The target was a META domain-containing protein from Leifsonia. Its binding site combined a stretch of β-strand with neighbouring loops rich in acidic residues, and the binder was a nanobody.

Target sequence: MNRTRSAALTAILAAGLALTACTPQGGDVPGKWGSTDPGEPNLIINANGSYSGSDGCNTMKGTGTISGNTIDLGTVAMTKKVCNGVDTWMSTAASGKVDGNVMTVYDSSGARIGTIDRDD

Starting nanobody: QVQLVESGGGVVQPGRSLRLSCAASGFTFGDYRMGWYRQAPGKQRELVASIPAGGSSANYADSVKGRFTISRDNSKNTMYLQMNSLKPEDTAVYYCATPDVYSGKLSSYSHWGQGTQVTVSS

Structure prediction before any mutation:
Amino acid sequence: MNRTRSAALTAILAAGLALTACTPQGGDVPGKWGSTDPGEPNLIINANGSYSGSDGCNTMKGTGTISGNTIDLGTVAMTKKVCNGVDTWMSTAASGKVDGNVMTVYDSSGARIGTIDRDD
Amino acid sequence: QVQLVESGGGVVQPGRSLRLSCAASGFTFGDYRMGWYRQAPGKQRELVASIPAGGSSANYADSVKGRFTISRDNSKNTMYLQMNSLKPEDTAVYYCATPDVYSGKLSSYSHWGQGTQVTVSS
Repeated sequence: MNRTRSAALTAILAAGLALTACTPQGGDVPGKWGSTDPGEPNLIINANGSYSGSDGCNTMKGTGTISGNTIDLGTVAMTKKVCNGVDTWMSTAASGKVDGNVMTVYDSSGARIGTIDRDD
Repeated sequence: QVQLVESGGGVVQPGRSLRLSCAASGFTFGDYRMGWYRQAPGKQRELVASIPAGGSSANYADSVKGRFTISRDNSKNTMYLQMNSLKPEDTAVYYCATPDVYSGKLSSYSHWGQGTQVTVSS
């Protein structure tokens, strides 16, 4: 039983540090974005790239990849409700790019589909 | 000031086509998502289609998917709705809309045109 020695995985040592240093600069991607008001899109993005939120109607969740000021959302899991009168433009989101307090959202073709504001 | 003017409505028989136009002025058209909404008598206004600033990944209501096509020409500040295979259920006033271009809050629509009537009579 060498649990403690496994802990010495030292893993600690290099791995941990290297990983945590991967997102220094343009690095305000994690946080709360958009609004939880009815019909409004939003995302909560965690430092590890996982996210959850809504396109204003359906929930969205997944694990993305943060690179500098950008996030690639990867495969987005969504519910399939119908909400009359709501433009669910964020339902096709594939990536985002942060500039200050604004995230520009893009679809899988690279087209800009909208923006969401940081929710401080 | 933002102005949105719809045109192209009319009276047509079921199965026919119409093309709506929305002429926009008073803002940088190419920077904003645009939408078409409709309102039938006695009903709430509903989304028909929306199109992002870049023109791909249009969004459609289920009731019009496959029959209607939204498009835009940013060089002419104009959005279009091609309506094929029209049904009596499509009878409504059609409105073009854009988000609040003044406040920067782009998640919902706040500027609306006057509307154009589409009537599909059997």

Numbering is sequential along each chain, not by an antibody scheme. All structures and binding effects were predicted from modelled interfaces, not measured.

At the start, the binder's Arg33, Leu47, Ser50, Asn59 and Tyr109 surrounded target Asp87. CDR2 lay against target Asp107 and Ile113, while CDR3 reached target Glu40 and Pro41. Each trial made substitutions in the best binder so far, the parent sequence, and was compared with it.

## Trial 1

Tyrosine in place of Pro52, lysine in place of Ala53 and glycine in place of Ser107 were predicted to render the binder less sticky. Pro52 had rested on target Ile113, Ala53 had grazed target Arg112, and Ser107 had hydrogen-bonded to target Glu40. No reliable pose emerged, so crowding, charge repulsion and the missing hydroxyl all remained possible causes.

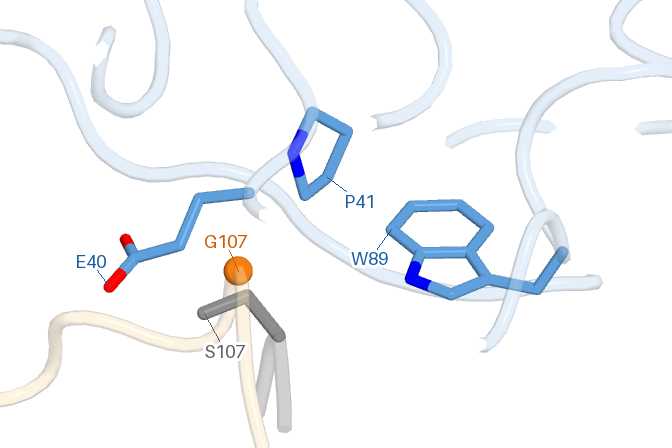
Glycine (new, orange) in place of Ser107 (old, gray), with target Glu40, Pro41 and Trp89 in blue. The close-ups each come from a single predicted structure, whose polar contacts are dashed; the text counts only contacts that most of the models share.

## Trial 2

The variant with tyrosine in place of Lys105 and arginine in place of Tyr109 lost predicted affinity. Lys105 had only brushed target Glu40, whereas Tyr109 had packed against target Asp87 and hydrogen-bonded to it. Losing that ring was the likelier cause, although the variant could not be placed with confidence.

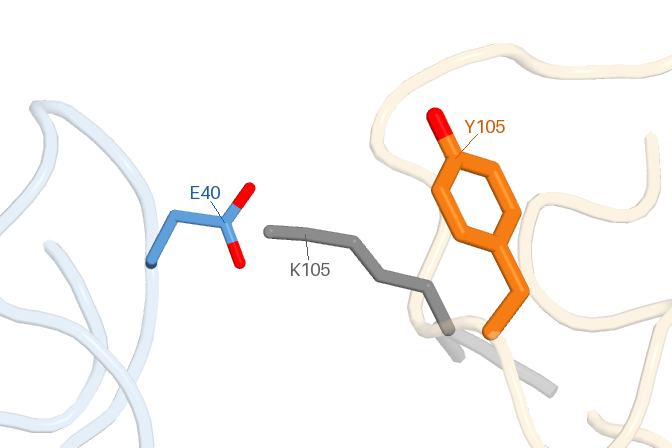
Tyrosine in place of Lys105, overlaid on the parent pose near target Glu40.

## Trial 3

Isoleucine in place of Arg33 and histidine in place of Ser57 seemed to hurt modelled binding badly. Arg33 had formed a salt bridge with target Asp87 and lain against target Trp89, while Ser57 had hydrogen-bonded to target Asp107. The new pose was uncertain, but a short, uncharged isoleucine could not have supplied the salt bridge.

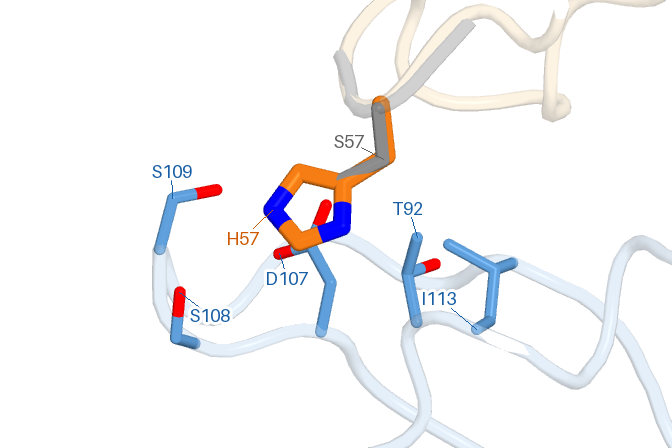
Histidine in place of Ser57, overlaid on the parent pose near target Asp107 and Ile113.

## Trial 4

Arginine in place of Ser50, isoleucine in place of Asn59 and histidine in place of Lys105 left the binder far less sticky in the prediction. Ser50 and Asn59 had both hydrogen-bonded to target Asp87. Arginine may have been too large for the serine's space despite its complementary charge, though there was no dependable structure to confirm this.

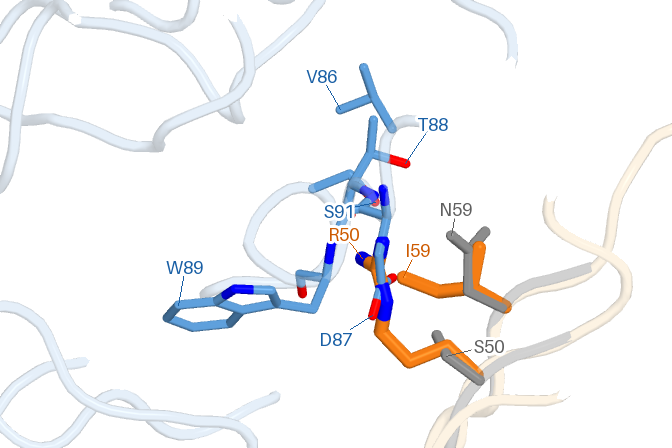
Arginine in place of Ser50 and isoleucine in place of Asn59, overlaid on the parent pose near target Asp87, Thr88 and Trp89.

## Trial 5

Proline in place of Ala53, asparagine in place of Ser56 and arginine in place of Ser108 brought a gain in predicted affinity. Ser108 had scarcely reached target Glu40, but the longer arginine formed a salt bridge with it. Pro53 settled against target Arg112, while Asn56 gave up the serine's hydrogen bond to target Asp107.

Elsewhere, binder Arg33 bonded to the backbone of target Ile113, and the backbones of binder Lys105 and Leu106 bonded to target Asp117. The added charge pairing and packing plausibly helped, though no substitution was tested alone. This variant became the parent sequence.

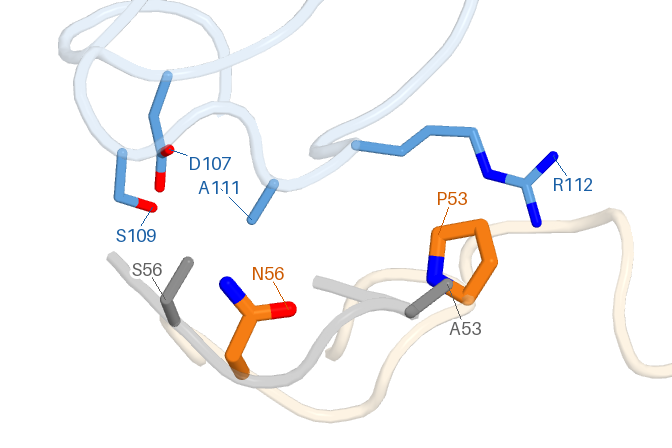
Asparagine in place of Ser56 and proline in place of Ala53, with target Asp107, Ala111 and Arg112.

## Trial 6

Leucine in place of Arg33 and isoleucine in place of Leu106 appeared to weaken computed binding greatly. Leucine could not reproduce the arginine's polar contacts, and isoleucine's branching may have disturbed the fit against target Thr115 and Asp117. Modelling gave no trustworthy pose.

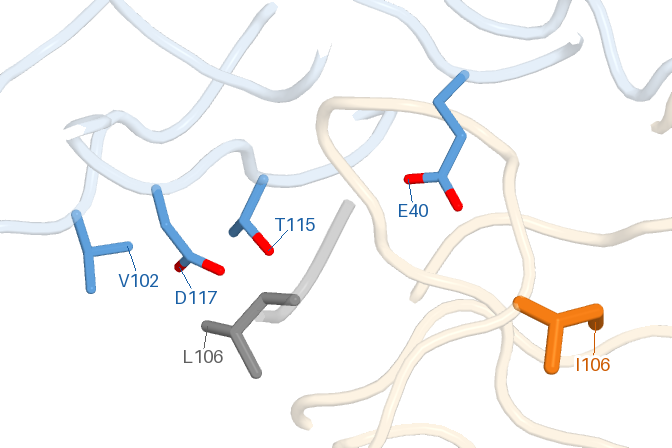
Isoleucine in place of Leu106, overlaid on the parent pose near target Val102, Thr115 and Asp117.

## Trial 7

Glutamate in place of Lys105 and histidine in place of Ser107 rendered the modelled binder about as sticky as before. Position 105 still bonded to target Asp117 through its backbone, which may explain why charge reversal was tolerated. His107 kept the hydrogen bond to target Glu40 and added packing against target Gly34, Ser35 and Ile116, without net benefit. The parent sequence was retained.

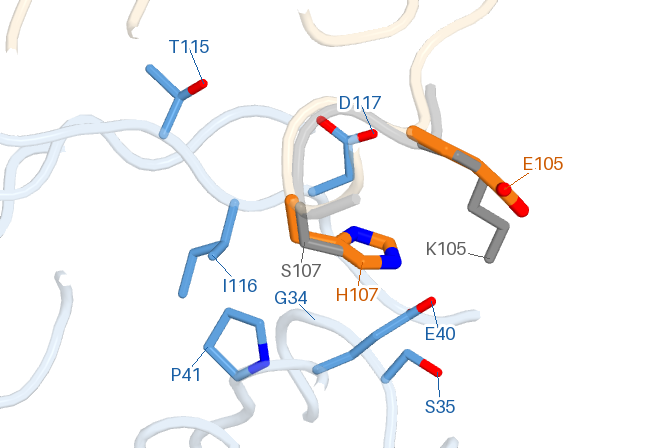
Histidine in place of Ser107 and glutamate in place of Lys105, with target Glu40, Pro41, Ile116 and Asp117.

## Trial 8

The variant with valine in place of Arg33, arginine in place of Gly104 and asparagine in place of Leu106 showed a large loss of predicted affinity. Its pose was unresolved. It lacked both the arginine that had paired with target Asp87 and the leucine that had covered target Thr115, so two separate patches probably suffered together.

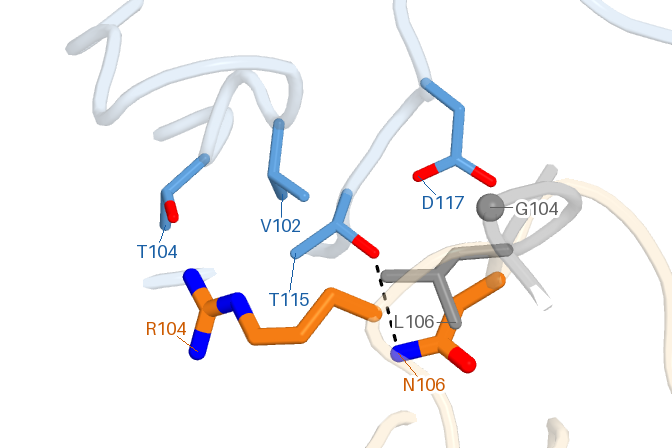
Asparagine in place of Leu106 and arginine in place of Gly104, with target Val102, Thr115 and Asp117.

## Trial 9

Serine in place of Asp31 and leucine in place of Asn59 seemed to help predicted binding. Position 59 traded a hydrogen bond to target Asp87 for packing against target Thr88, while Ser31 merely grazed target Arg112. Because Asp87 had other polar partners, the trade may have cost little. Binder Leu47 also gained a backbone hydrogen bond with target Gly85, and binder Arg108 a second salt bridge, to target Asp37. Both substitutions were carried forward.

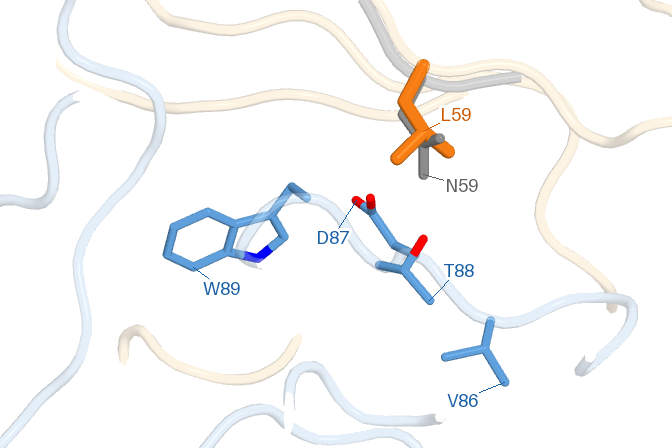
Leucine in place of Asn59, with target Asp87, Thr88 and Trp89.

## Trial 10

Serine in place of Pro52, asparagine in place of Leu59 and glutamate in place of Arg108 were predicted to make the binder less sticky. Ser52 still met target Ile113, and Asn59 regained its bond to target Asp87 but left target Thr88. Glu108 forfeited both salt bridges and set a negative charge near target Asp37, a likely contributor to the decline.

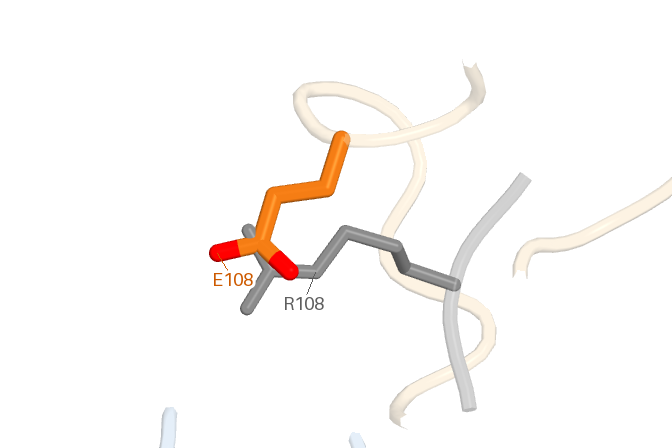
Glutamate in place of Arg108, with the parent overlaid on the new pose and no target residue near enough to draw.

## Trial 11

Alanine in place of Pro52, the only substitution, gave a gain in predicted affinity. Proline had packed against target Ile113, which alanine touched only lightly, but the binder's neighbouring Pro53 now took up that contact. Removing one of two consecutive prolines may have let the loop seat better. The variant became the parent sequence.

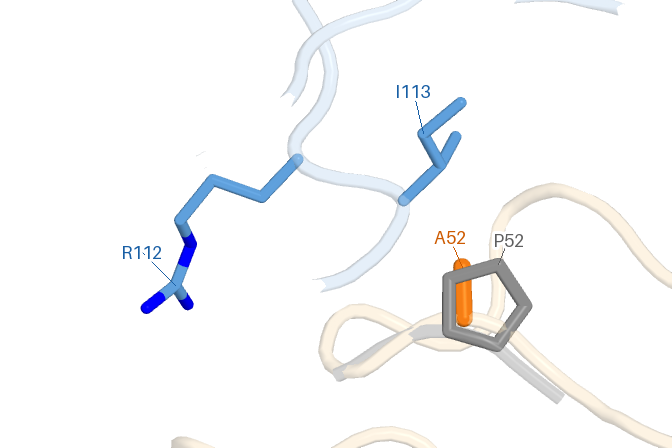
Alanine in place of Pro52, with target Arg112 and Ile113.

## Trial 12

Methionine in place of Arg33 and valine in place of Pro53 seemed to harm modelled binding severely. No convincing pose was found. Methionine offered length without the charge that had paired with target Asp87, and valine may have fitted target Arg112 and Ile113 less well than the proline ring.

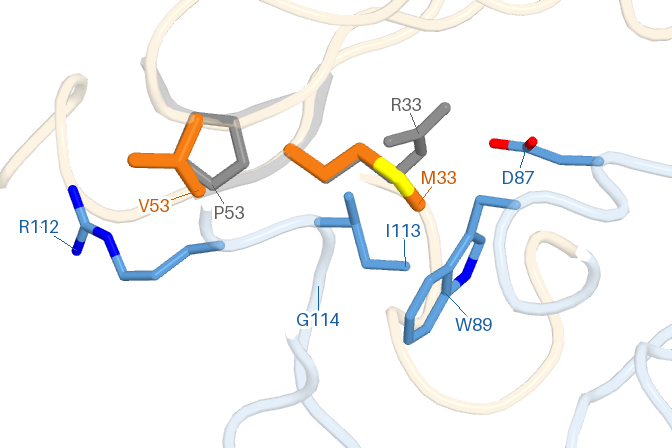
Valine in place of Pro53 and methionine in place of Arg33, overlaid on the parent pose near target Asp87, Trp89, Arg112 and Ile113.

## Trial 13

Arginine in place of Lys105 and isoleucine in place of Leu106 rendered the binder much less sticky in the model. Leu106 had packed against target Val102, Thr115 and Asp117, whereas isoleucine only skimmed Asp117. Binder Ser107 also lost its bond to target Glu40. Arg105 engaged target Asp117, but apparently could not compensate. Since isoleucine is an isomer of leucine that branches nearer the backbone, the result suggested a requirement for shape.

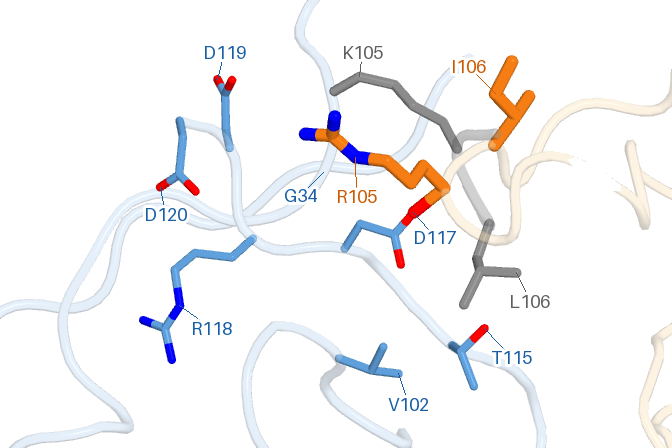
Isoleucine in place of Leu106 and arginine in place of Lys105, with target Val102, Thr115 and Asp117.

## Trial 14

The variant with aspartate in place of Ser31 and serine in place of Asn56 gained predicted affinity. Both substitutions restored starting residues at the interface rim, Asp31 near target Arg112 and Ser56 near target Ala111. Their contacts stayed slight and did not explain the gain, although binder Ser107 added packing against target Gly34. Both were kept.

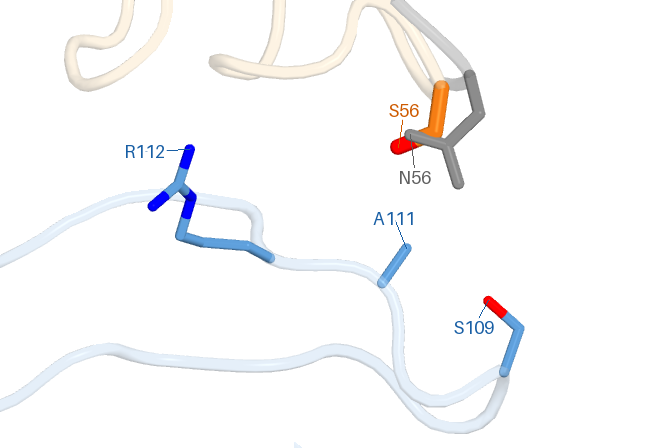
Serine in place of Asn56, with target Ser109, Ala111 and Arg112.

## Trial 15

Aspartate in place of Pro53 and lysine in place of Gly104 appeared to hurt computed binding. Asp53 formed a salt bridge with target Arg112 at the expense of the proline's packing, while Lys104 hardly met the target. The pose shifted, breaking the backbone bond from binder Gly30 to Arg112 and parting binder Leu106 from target Val102. The new charge pair apparently did not repay these losses.

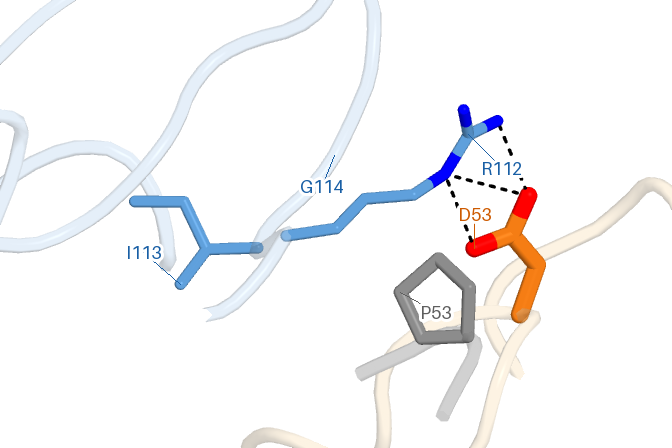
Aspartate in place of Pro53, with target Arg112, Ile113 and Gly114.

## Trial 16

Aspartate in place of Ser50, with lysine in place of both Ser57 and Ser107, was predicted to leave the binder far less sticky. Ser50 had hydrogen-bonded to target Asp87, which an aspartate would be expected to repel. Lys107 may also have disturbed the fit at target Gly34, Glu40 and Pro41. Without a reliable pose, both explanations were tentative.

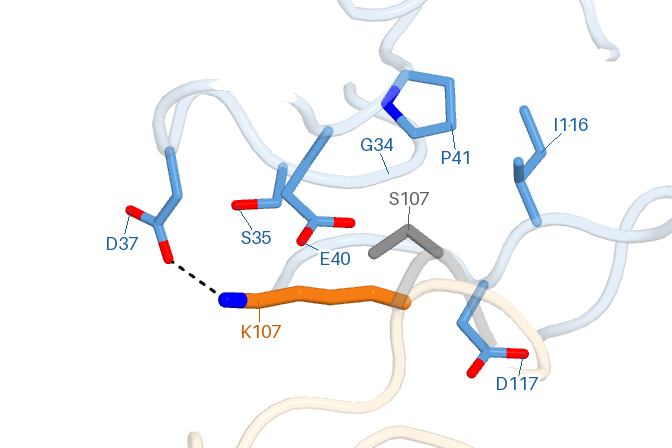
Lysine in place of Ser107, with target Gly34, Asp37, Glu40 and Pro41.

## Trial 17

Glutamine in place of Asp31 and histidine in place of Leu59 produced a steep loss of predicted affinity. Gln31 remained peripheral. His59 kept the packing against target Thr88, bonded to its backbone and reached target Trp89. However, binder Leu106 lost its packing against target Thr115, as did binder Ser107 against target Gly34. These changes did not readily explain so large a loss.

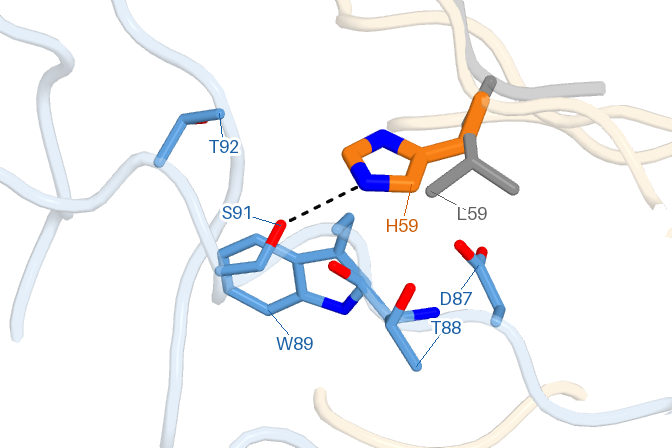
Histidine in place of Leu59, with target Asp87, Thr88 and Trp89.

## Trial 18

Aspartate in place of Ser56 and isoleucine in place of Leu106 seemed to weaken modelled binding. Asp56 gained packing against target Ala111. Ile106 still met target Thr115 but lost the leucine's contact with target Val102 and its backbone bond to target Asp117, again suggesting a poorer shape. The parent sequence stood.

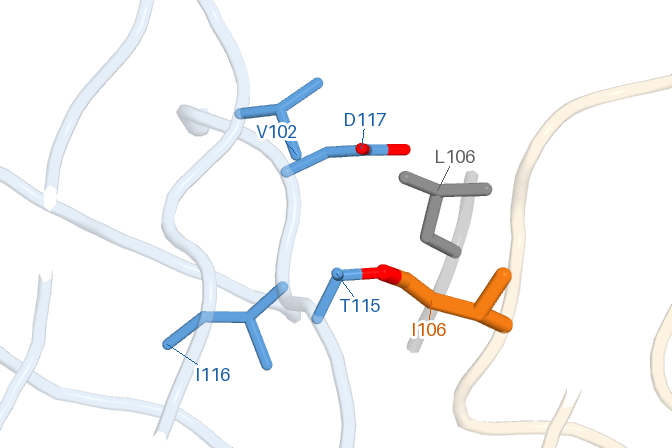
Isoleucine in place of Leu106, with target Val102, Thr115 and Asp117.

## The resulting design

The best design came from trial 14 and far surpassed the start in predicted binding. It carried alanine in place of Pro52, proline in place of Ala53, leucine in place of Asn59 and arginine in place of Ser108.

Final nanobody: QVQLVESGGGVVQPGRSLRLSCAASGFTFGDYRMGWYRQAPGKQRELVASIAPGGSSALYADSVKGRFTISRDNSKNTMYLQMNSLKPEDTAVYYCATPDVYSGKLSRYSHWGQGTQVTVSS

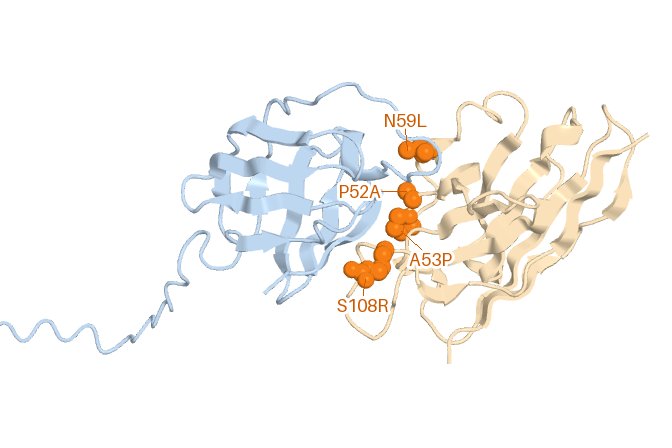
The final complex, with the target pale blue, the binder pale orange and side chains that differ from the start as orange spheres.

The predictions favored a binder that surrounded target Asp87 with a positive charge from Arg33 and hydroxyls from Ser50 and Tyr109, with Leu47 and Leu59 packing alongside. In CDR2, they favored a small Ala52 beside Pro53, whose ring lay on target Arg112 and Ile113. In CDR3, they favored Leu106 against target Val102 and Thr115, serine or histidine at 107 to hydrogen-bond with target Glu40, and Arg108 to pair with target Asp37 and Glu40.

The choices to avoid, all inferred from combined substitutions, were hydrophobic replacements for binder Arg33, charged residues at 50, isoleucine or asparagine at 106, an acid at 108 and loss of Tyr109. An added salt bridge or hydrogen bond brought no predicted gain when Leu106 lost packing against the target's strands.